Student: The target is a bacterial tRNA-binding protein: MTDAVQAEAKPLAEYDDFAKLDIRVGRVVEVQPFPRARNPSYKVAVDLGDLGIRWSSAQITSYAPEDLVGTSVVCICNFAPRNIAGFQSQVLILGARNMEGEVIVLSPRSDVPKGSAVF

The starting nanobody, numbered sequentially like the target, is: QVQLQESGGGLVQAGGSLRLSCAASAAIFRIFNMGWYRQAPGKERAAAAAAISGGRTYAADSVKGRFTISRDNAKNTVYLQMNSLKPEDTAVYYCAATNPLDPDYEYWGQGTQVTVSS

Co-folded model of the target and the binder:
Amino acid sequence: MTDAVQAEAKPLAEYDDFAKLDIRVGRVVEVQPFPRARNPSYKVAVDLGDLGIRWSSAQITSYAPEDLVGTSVVCICNFAPRNIAGFQSQVLILGARNMEGEVIVLSPRSDVPKGSAVF
Amino acid sequence: QVQLQESGGGLVQAGGSLRLSCAASAAIFRIFNMGWYRQAPGKERAAAAAAISGGRTYAADSVKGRFTISRDNAKNTVYLQMNSLKPEDTAVYYCAATNPLDPDYEYWGQGTQVTVSS
Repeated sequence: MTDAVQAEAKPLAEYDDFAKLDIRVGRVVEVQPFPRARNPSYKVAVDLGDLGIRWSSAQITSYAPEDLVGTSVVCICNFAPRNIAGFQSQVLILGARNMEGEVIVLSPRSDVPKGSAVF
Repeated sequence: QVQLQESGGGLVQAGGSLRLSCAASAAIFRIFNMGWYRQAPGKERAAAAAAISGGRTYAADSVKGRFTISRDNAKNTVYLQMNSLKPEDTAVYYCAATNPLDPDYEYWGQGTQVTVSS
């Protein structure tokens, strides 16, 4: 028996729902440990070009830090900052899970300038 | 709403064992990291006991070697096997699911009482 995906499609959305989000490609420039976080996490600094460097708290410790630094990530940039164990998390890094269930960050297939808008 | 259901708590003698279960919806199970938190009597906040993300597990120092978290993907269920229980393990145990990329998006179960008697 094939186990169908239990998550159903979300209801229809409107373009304005998408257009509200400021989504950009950024470059990871620093990865720090985050021992005060409730779950194993990194503090990740992302260079977003004209927006400057913004920080994110992310549970992506399956990556070695050297495998993240210098790579591109896709970020939502216009949520209010979140307080994660006293740390201000400014951007949300986007990801999906692989076959083993590990979080894999999203990246463009080819290089784009840091800060590039996602549409 | 609440998409997590704990079971398996109860009263146990020191040195004994319990196994807690937490069933989740498939949607939560696919995206979120799962963990067990406990709130001891008199404490304001629950503290992490164990967590599982993909194939990786983590246990707090106070329970390492005694508590083991595992998951059954076919049943959308995580388990906490608690061995060599001590009176200080007495707490309400909560199953929780957190978005690994947005920790403010989380769900908590109702909690199950574990009481360890001397």

Tutor: All structures and binding effects here are computed predictions, not laboratory measurements.

Student: What's the binding outcome of T98E in the binder's CDR3?

Tutor: No meaningful shift is predicted. T98 only grazes target N39 and Q59, whereas the longer glutamate hydrogen-bonds to both. Binder Y37 stops resting against target R38, perhaps offsetting that gain. The starting sequence remains the working design.

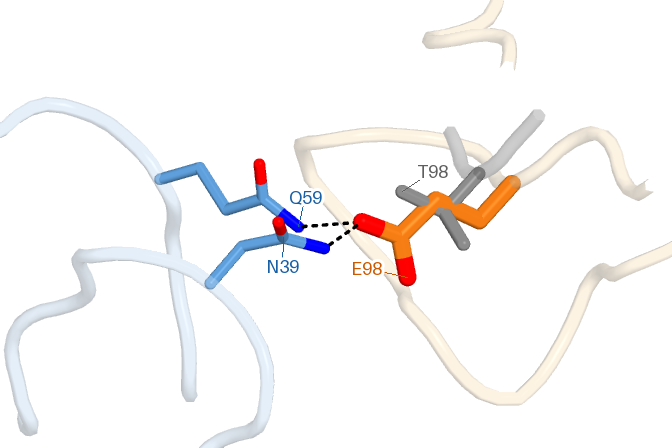
T98E, with the old side chain gray, the new one orange, and target N39 and Q59 blue. Each close-up shows one of several predicted models, with close polar atoms joined by dashes; some don't hold up in repeat predictions, and the text doesn't count them.

Student: Is F32I with G54D an improvement or a regression?

Tutor: A large predicted regression, with no reliable placement on the target. F32 in CDR1 and G54 in CDR2 both skim target R97. G54 also lies near target E100 and E102, which might repel an aspartate, though either edit could be responsible.

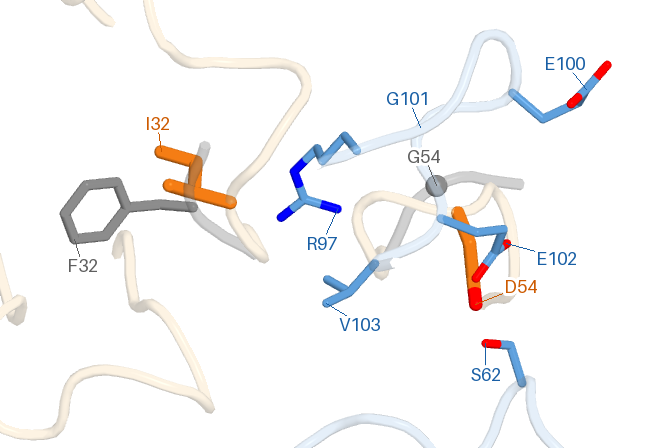
F32I and G54D overlaid on the earlier pose, near target R97, E100 and E102.

Student: How would A27P with L101F change the interaction?

Tutor: It would weaken the predicted binding and leave the pose uncertain. Binder A27 hardly meets target A7, but L101 nestles against target L94, G95 and V103. A ring may fit poorly there, or proline may distort CDR1.

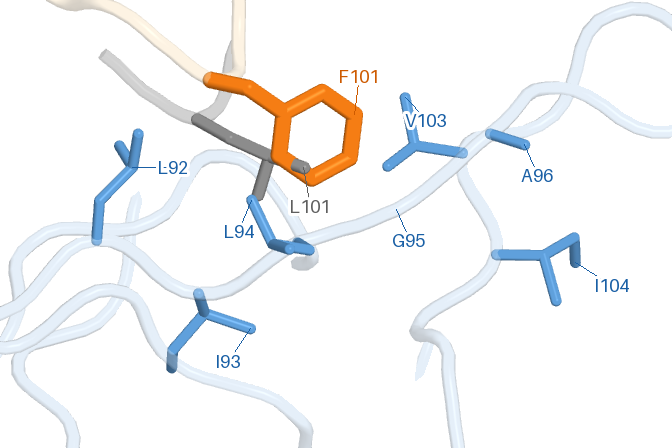
L101F among target L94, G95 and V103.

Student: Does L101R give the target a stronger partner?

Tutor: No, a much weaker one is predicted, without a dependable pose. Arginine probably brings a charge into leucine's nonpolar patch, where shedding water is costly.

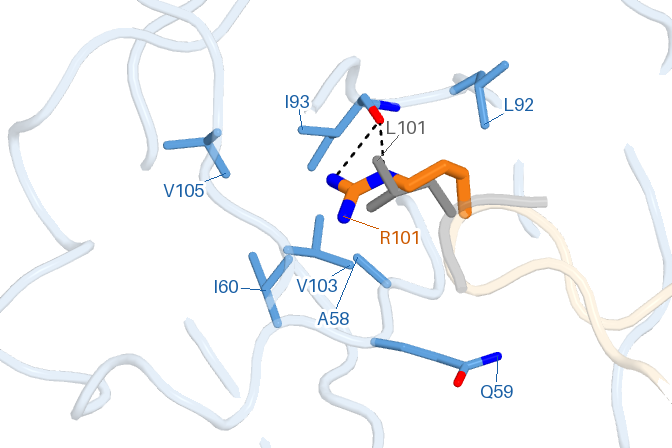
L101R near target I60, I93 and V103.

Student: What comes of F32Q with P103N?

Tutor: A predicted improvement, and both edits enter the working design. Binder Q32 turns a glancing contact with target R97 into a hydrogen bond involving the backbone. N103 keeps proline's packing against target I84, and its amide suits the polar neighbors, hydrogen-bonding to target S41, S57 and Q59. Binder T98 also gains a bond to that Q59. The edits' contributions can't be separated.

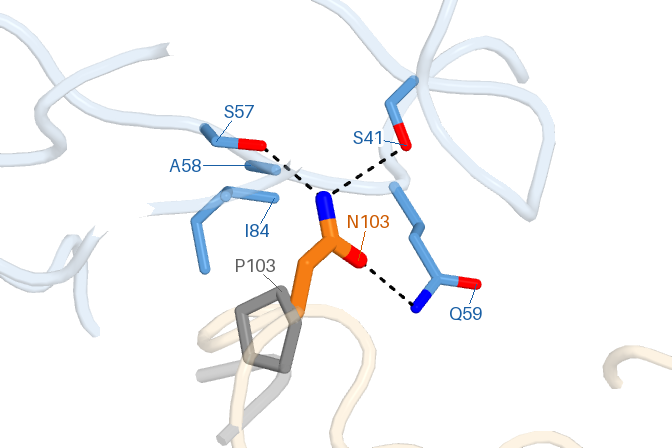
P103N beside target S41, S57, Q59 and I84.

Student: Is A27N a step forward or back from that working design?

Tutor: A long step back in predicted binding, with no settled pose. Binder A27 has no consistent target contact, so the contacts don't explain this.

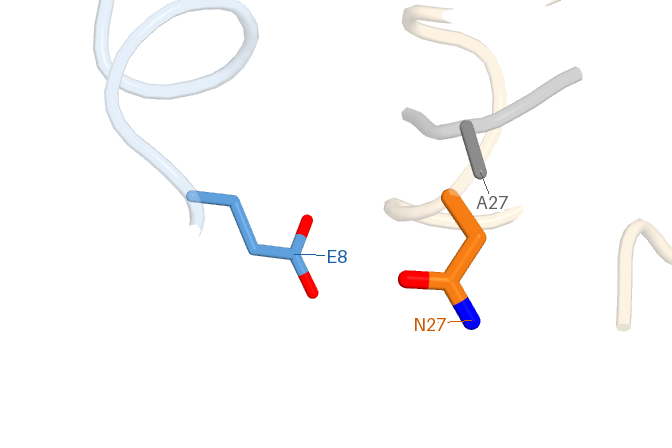
A27N overlaid on the earlier pose, near target E8.

Student: How would I31L with T98S affect binding?

Tutor: It is expected to weaken it greatly, leaving the placement unresolved. Binder I31 has a backbone hydrogen bond with target R97, and T98 bonds to target Q59. Both edits remove branching next to the backbone, which may help hold these loops in shape.

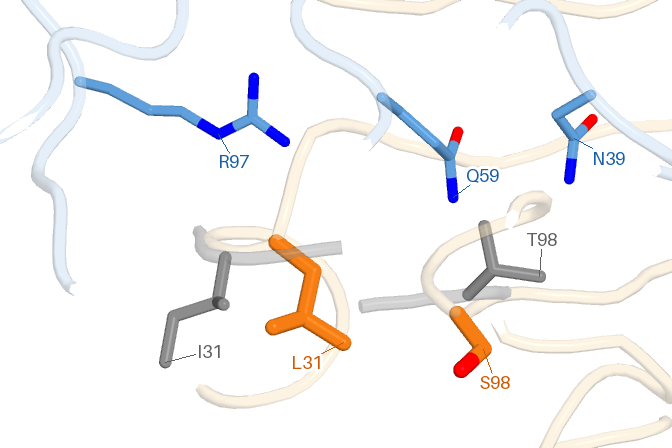
I31L and T98S overlaid on the earlier pose, near target N39, Q59 and R97.

Student: Could you check whether T98E makes a stronger partner now?

Tutor: It makes a far weaker one in the prediction. Threonine's hydrogen bond to target Q59 gives way to no trustworthy pose. The same edit is neutral before F32Q and P103N, so context matters; perhaps glutamate now competes with binder N103 around target Q59.

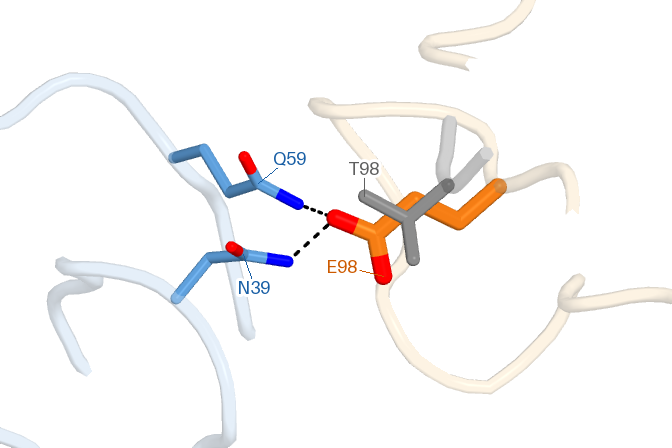
T98E beside target N39 and Q59.

Student: What's the outcome of Q32D with N103R?

Tutor: A large reduction in modelled binding, with no clear docking position. Q32's bond to target R97 and N103's bonds to target S41, S57 and Q59 are all at stake. Arginine may be too long for that site, but this variant doesn't isolate it.

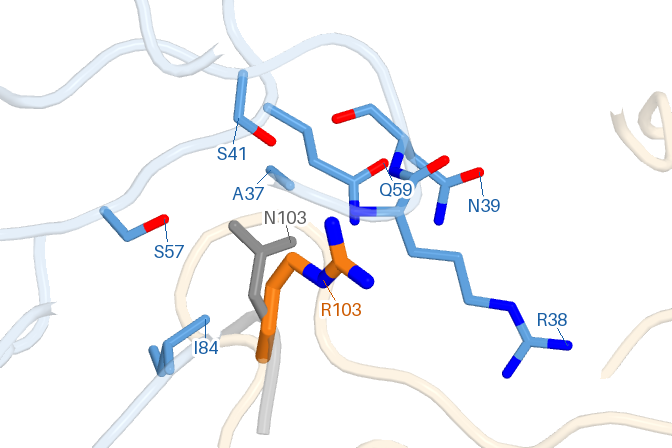
N103R near target S41, S57, Q59 and I84.

Student: Is N33L an improvement or a regression?

Tutor: A severe predicted regression, and the pose becomes uncertain. N33 in CDR1 hydrogen-bonds to target Q59 and R97. Leucine is similar in size, but its side chain cannot make such bonds, which likely explains the loss.

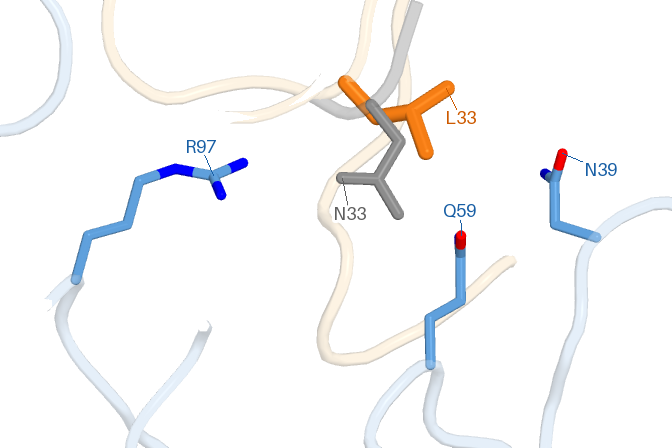
N33L beside target N39, Q59 and R97.

Student: How would R30E with P100L change the interaction?

Tutor: It would sharply weaken it, according to the prediction, and no convincing pose emerges. Binder R30 lies against target V5 and Q6 and has a backbone bond with target R97. Binder P100 rests on target V103 and pairs backbones with target Q59. Either reversing the charge or losing proline's rigidity could upset this.

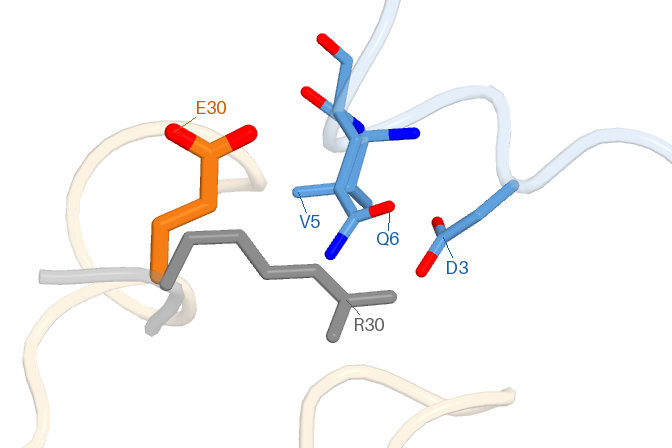
R30E overlaid on the earlier pose, near target D3, V5 and Q6.

Student: Does Y58W give the target a stronger partner?

Tutor: Yes, a stronger one is predicted, and the edit joins the working design. Y58 in CDR2 leans on target P40, while tryptophan, with its ring NH, hydrogen-bonds to target N39. Binder I52 now meets that P40, and G54 pairs backbones with target G101. Binder Y37 loses a bond to target N39, but binder R45 no longer sits close to the like-charged target R38. The benefit may come from this wider adjustment.

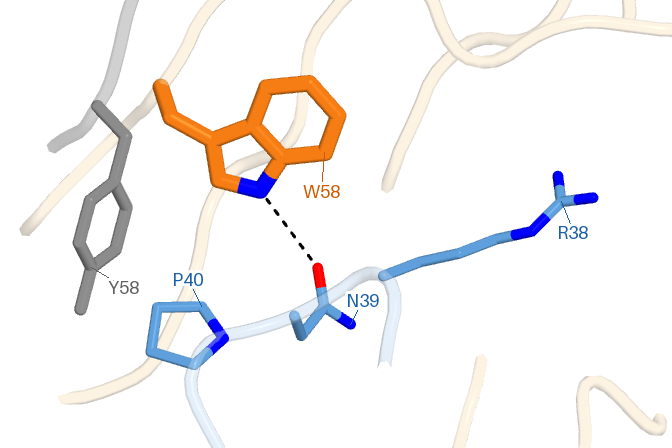
Y58W beside target R38, N39 and P40.

Student: What's the binding outcome of R56T with N103D?

Tutor: A large predicted reduction, without a reliable pose. Threonine cannot keep R56's salt bridge to target E102. Aspartate has N103's shape but lacks its side-chain hydrogen-bond donor, which may matter beside target S41, S57 and Q59.

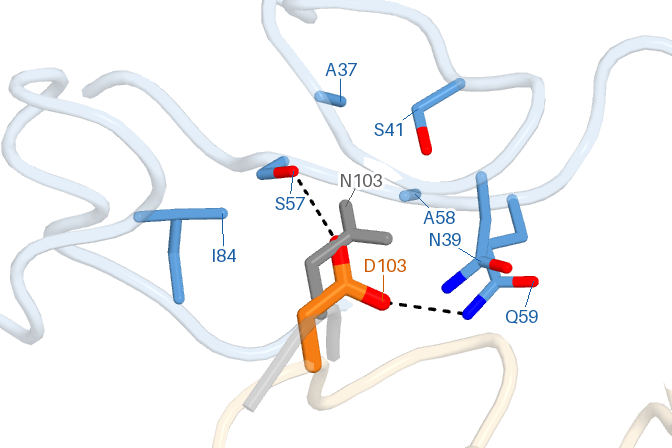
N103D near target S41, S57 and Q59.

Student: Is T98K with D102G better or worse than the working design?

Tutor: Worse, as modelled. Where T98 now only brushes target N39 and Q59, lysine puts a positive charge near target R38. Glycine gives up D102's salt bridge to target R82 and scarcely reaches target L92. Binder W58 and Y105 also lose their bonds to target N39. Both edits seem ill suited to an arginine-bearing surface.

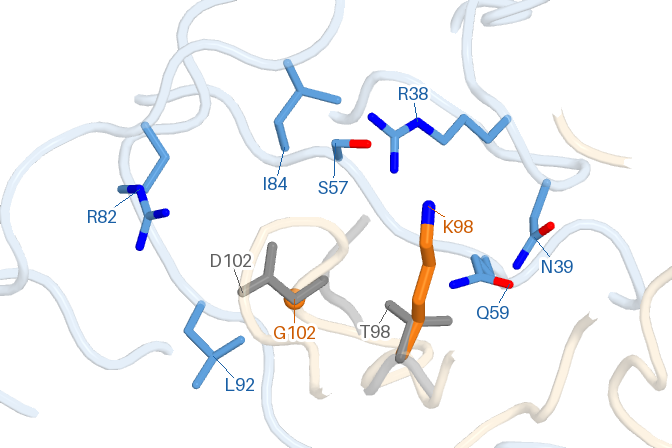
T98K and D102G near target R38, R82 and L92.

Student: How would I52V with Y105S alter the interaction?

Tutor: It is predicted to weaken it. I52 sits against target N39 and P40, and Y105 hydrogen-bonds to that N39. Neither smaller replacement keeps a steady contact, presumably for lack of reach, and binder W58 again loses its bond to target N39.

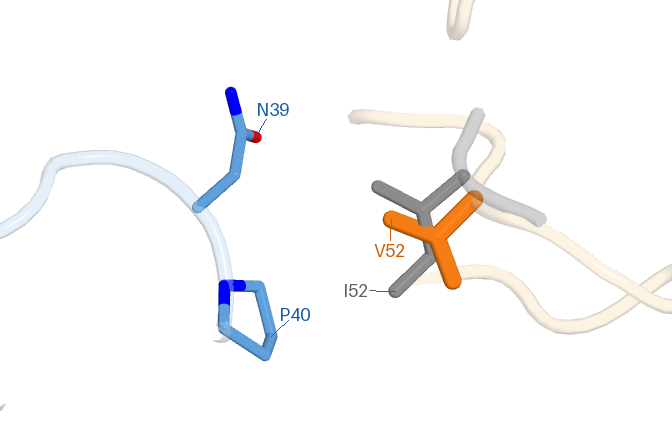
I52V beside target N39 and P40.

Student: Could you check whether A27L with L101Y makes a stronger partner?

Tutor: A much weaker one is predicted, with its placement unresolved. Binder A27 just grazes target A7, while L101 fits against target I93, L94, G95 and V103. Tyrosine may be too bulky and polar there, though A27N shows that position 27 can be sensitive too.

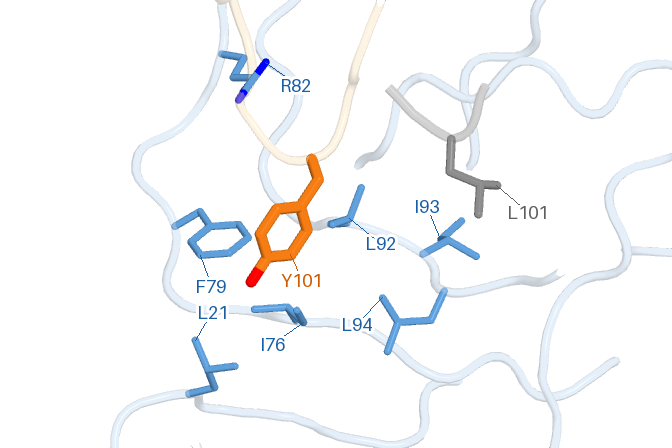
L101Y overlaid on the earlier pose, near target L92, I93 and L94.

Student: What comes of L101F with D104R?

Tutor: A steep reduction in computed binding, with no credible pose. Phenylalanine again replaces the well-packed leucine, and arginine swaps D104's salt bridge with target R82 for likely repulsion. Both may contribute.

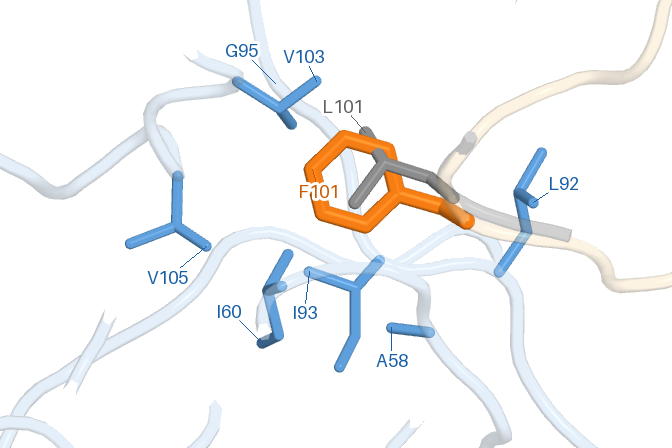
L101F among target I60, I93, G95 and V103.

Student: Is T98E with E106G an improvement or a regression?

Tutor: A predicted improvement, and both edits are kept. The pose shifts, and T98's faint contacts with target N39 and Q59 give way to E98's salt bridges with target R38 and R82. Binder position 106 only skims that R82 before and after. Binder Y37 and W58 engage target R38, while N33 and P100 lose their bonds to target Q59.

Removing E106's charge or loosening the loop may help accommodate E98. But Y58W has also arrived since the previous T98E variant, so no single edit earns the credit.

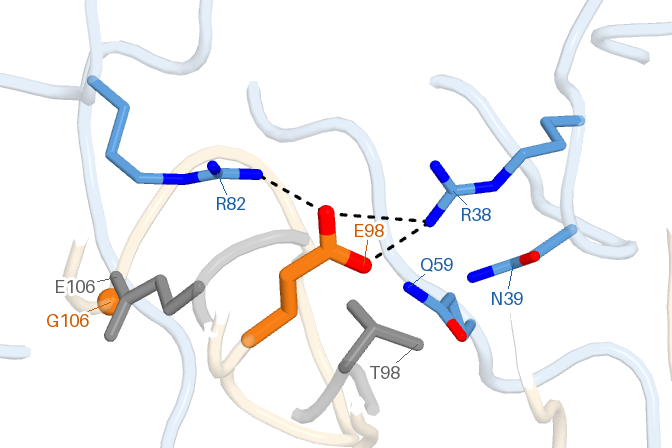
T98E and E106G near target R38, N39, Q59 and R82.

Student: Which design is best overall?

Tutor: The one carrying F32Q, Y58W, T98E, P103N and E106G. It is predicted to bind far better than the start, with moderate confidence in its interface: QVQLQESGGGLVQAGGSLRLSCAASAAIFRIQNMGWYRQAPGKERAAAAAAISGGRTWAADSVKGRFTISRDNAKNTVYLQMNSLKPEDTAVYYCAAENPLDNDYGYWGQGTQVTVSS

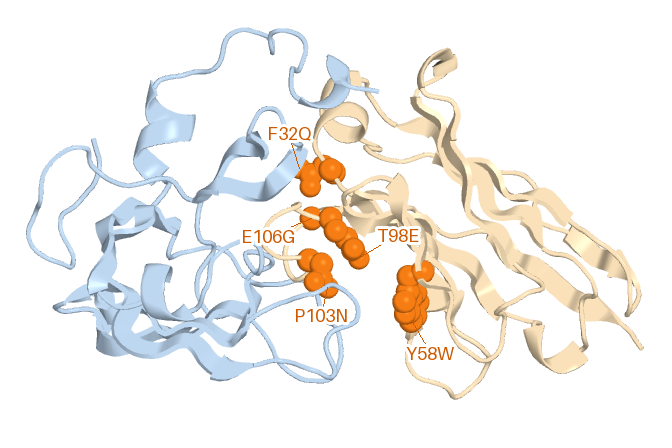
The final complex, with the target pale blue, the binder pale orange and the changed side chains as orange spheres.

Student: What does this target want from a binder?

Tutor: The predictions favor an interface led by CDR3. Binder L101 sits against target A58, I60, I93, L94 and V103, and an acidic residue at binder position 98 meets target R38 and R82, though it helps only alongside the other edits. Short polar side chains supply hydrogen bonds: binder N103 to target Q59, and D102 and D104 to target S89. Large aromatics add packing, with binder Y105 on target F79, P81 and V91, and W58 on target R38. In CDR1, the amide N33 bonds to target R97.

They disfavor arginine at binder position 101, leucine at 33 and asparagine at 27. Less certainly, since the edits come in pairs, they also disfavor rings at 101, positive charges at 98, 103 or 104, and smaller side chains at 52 and 105.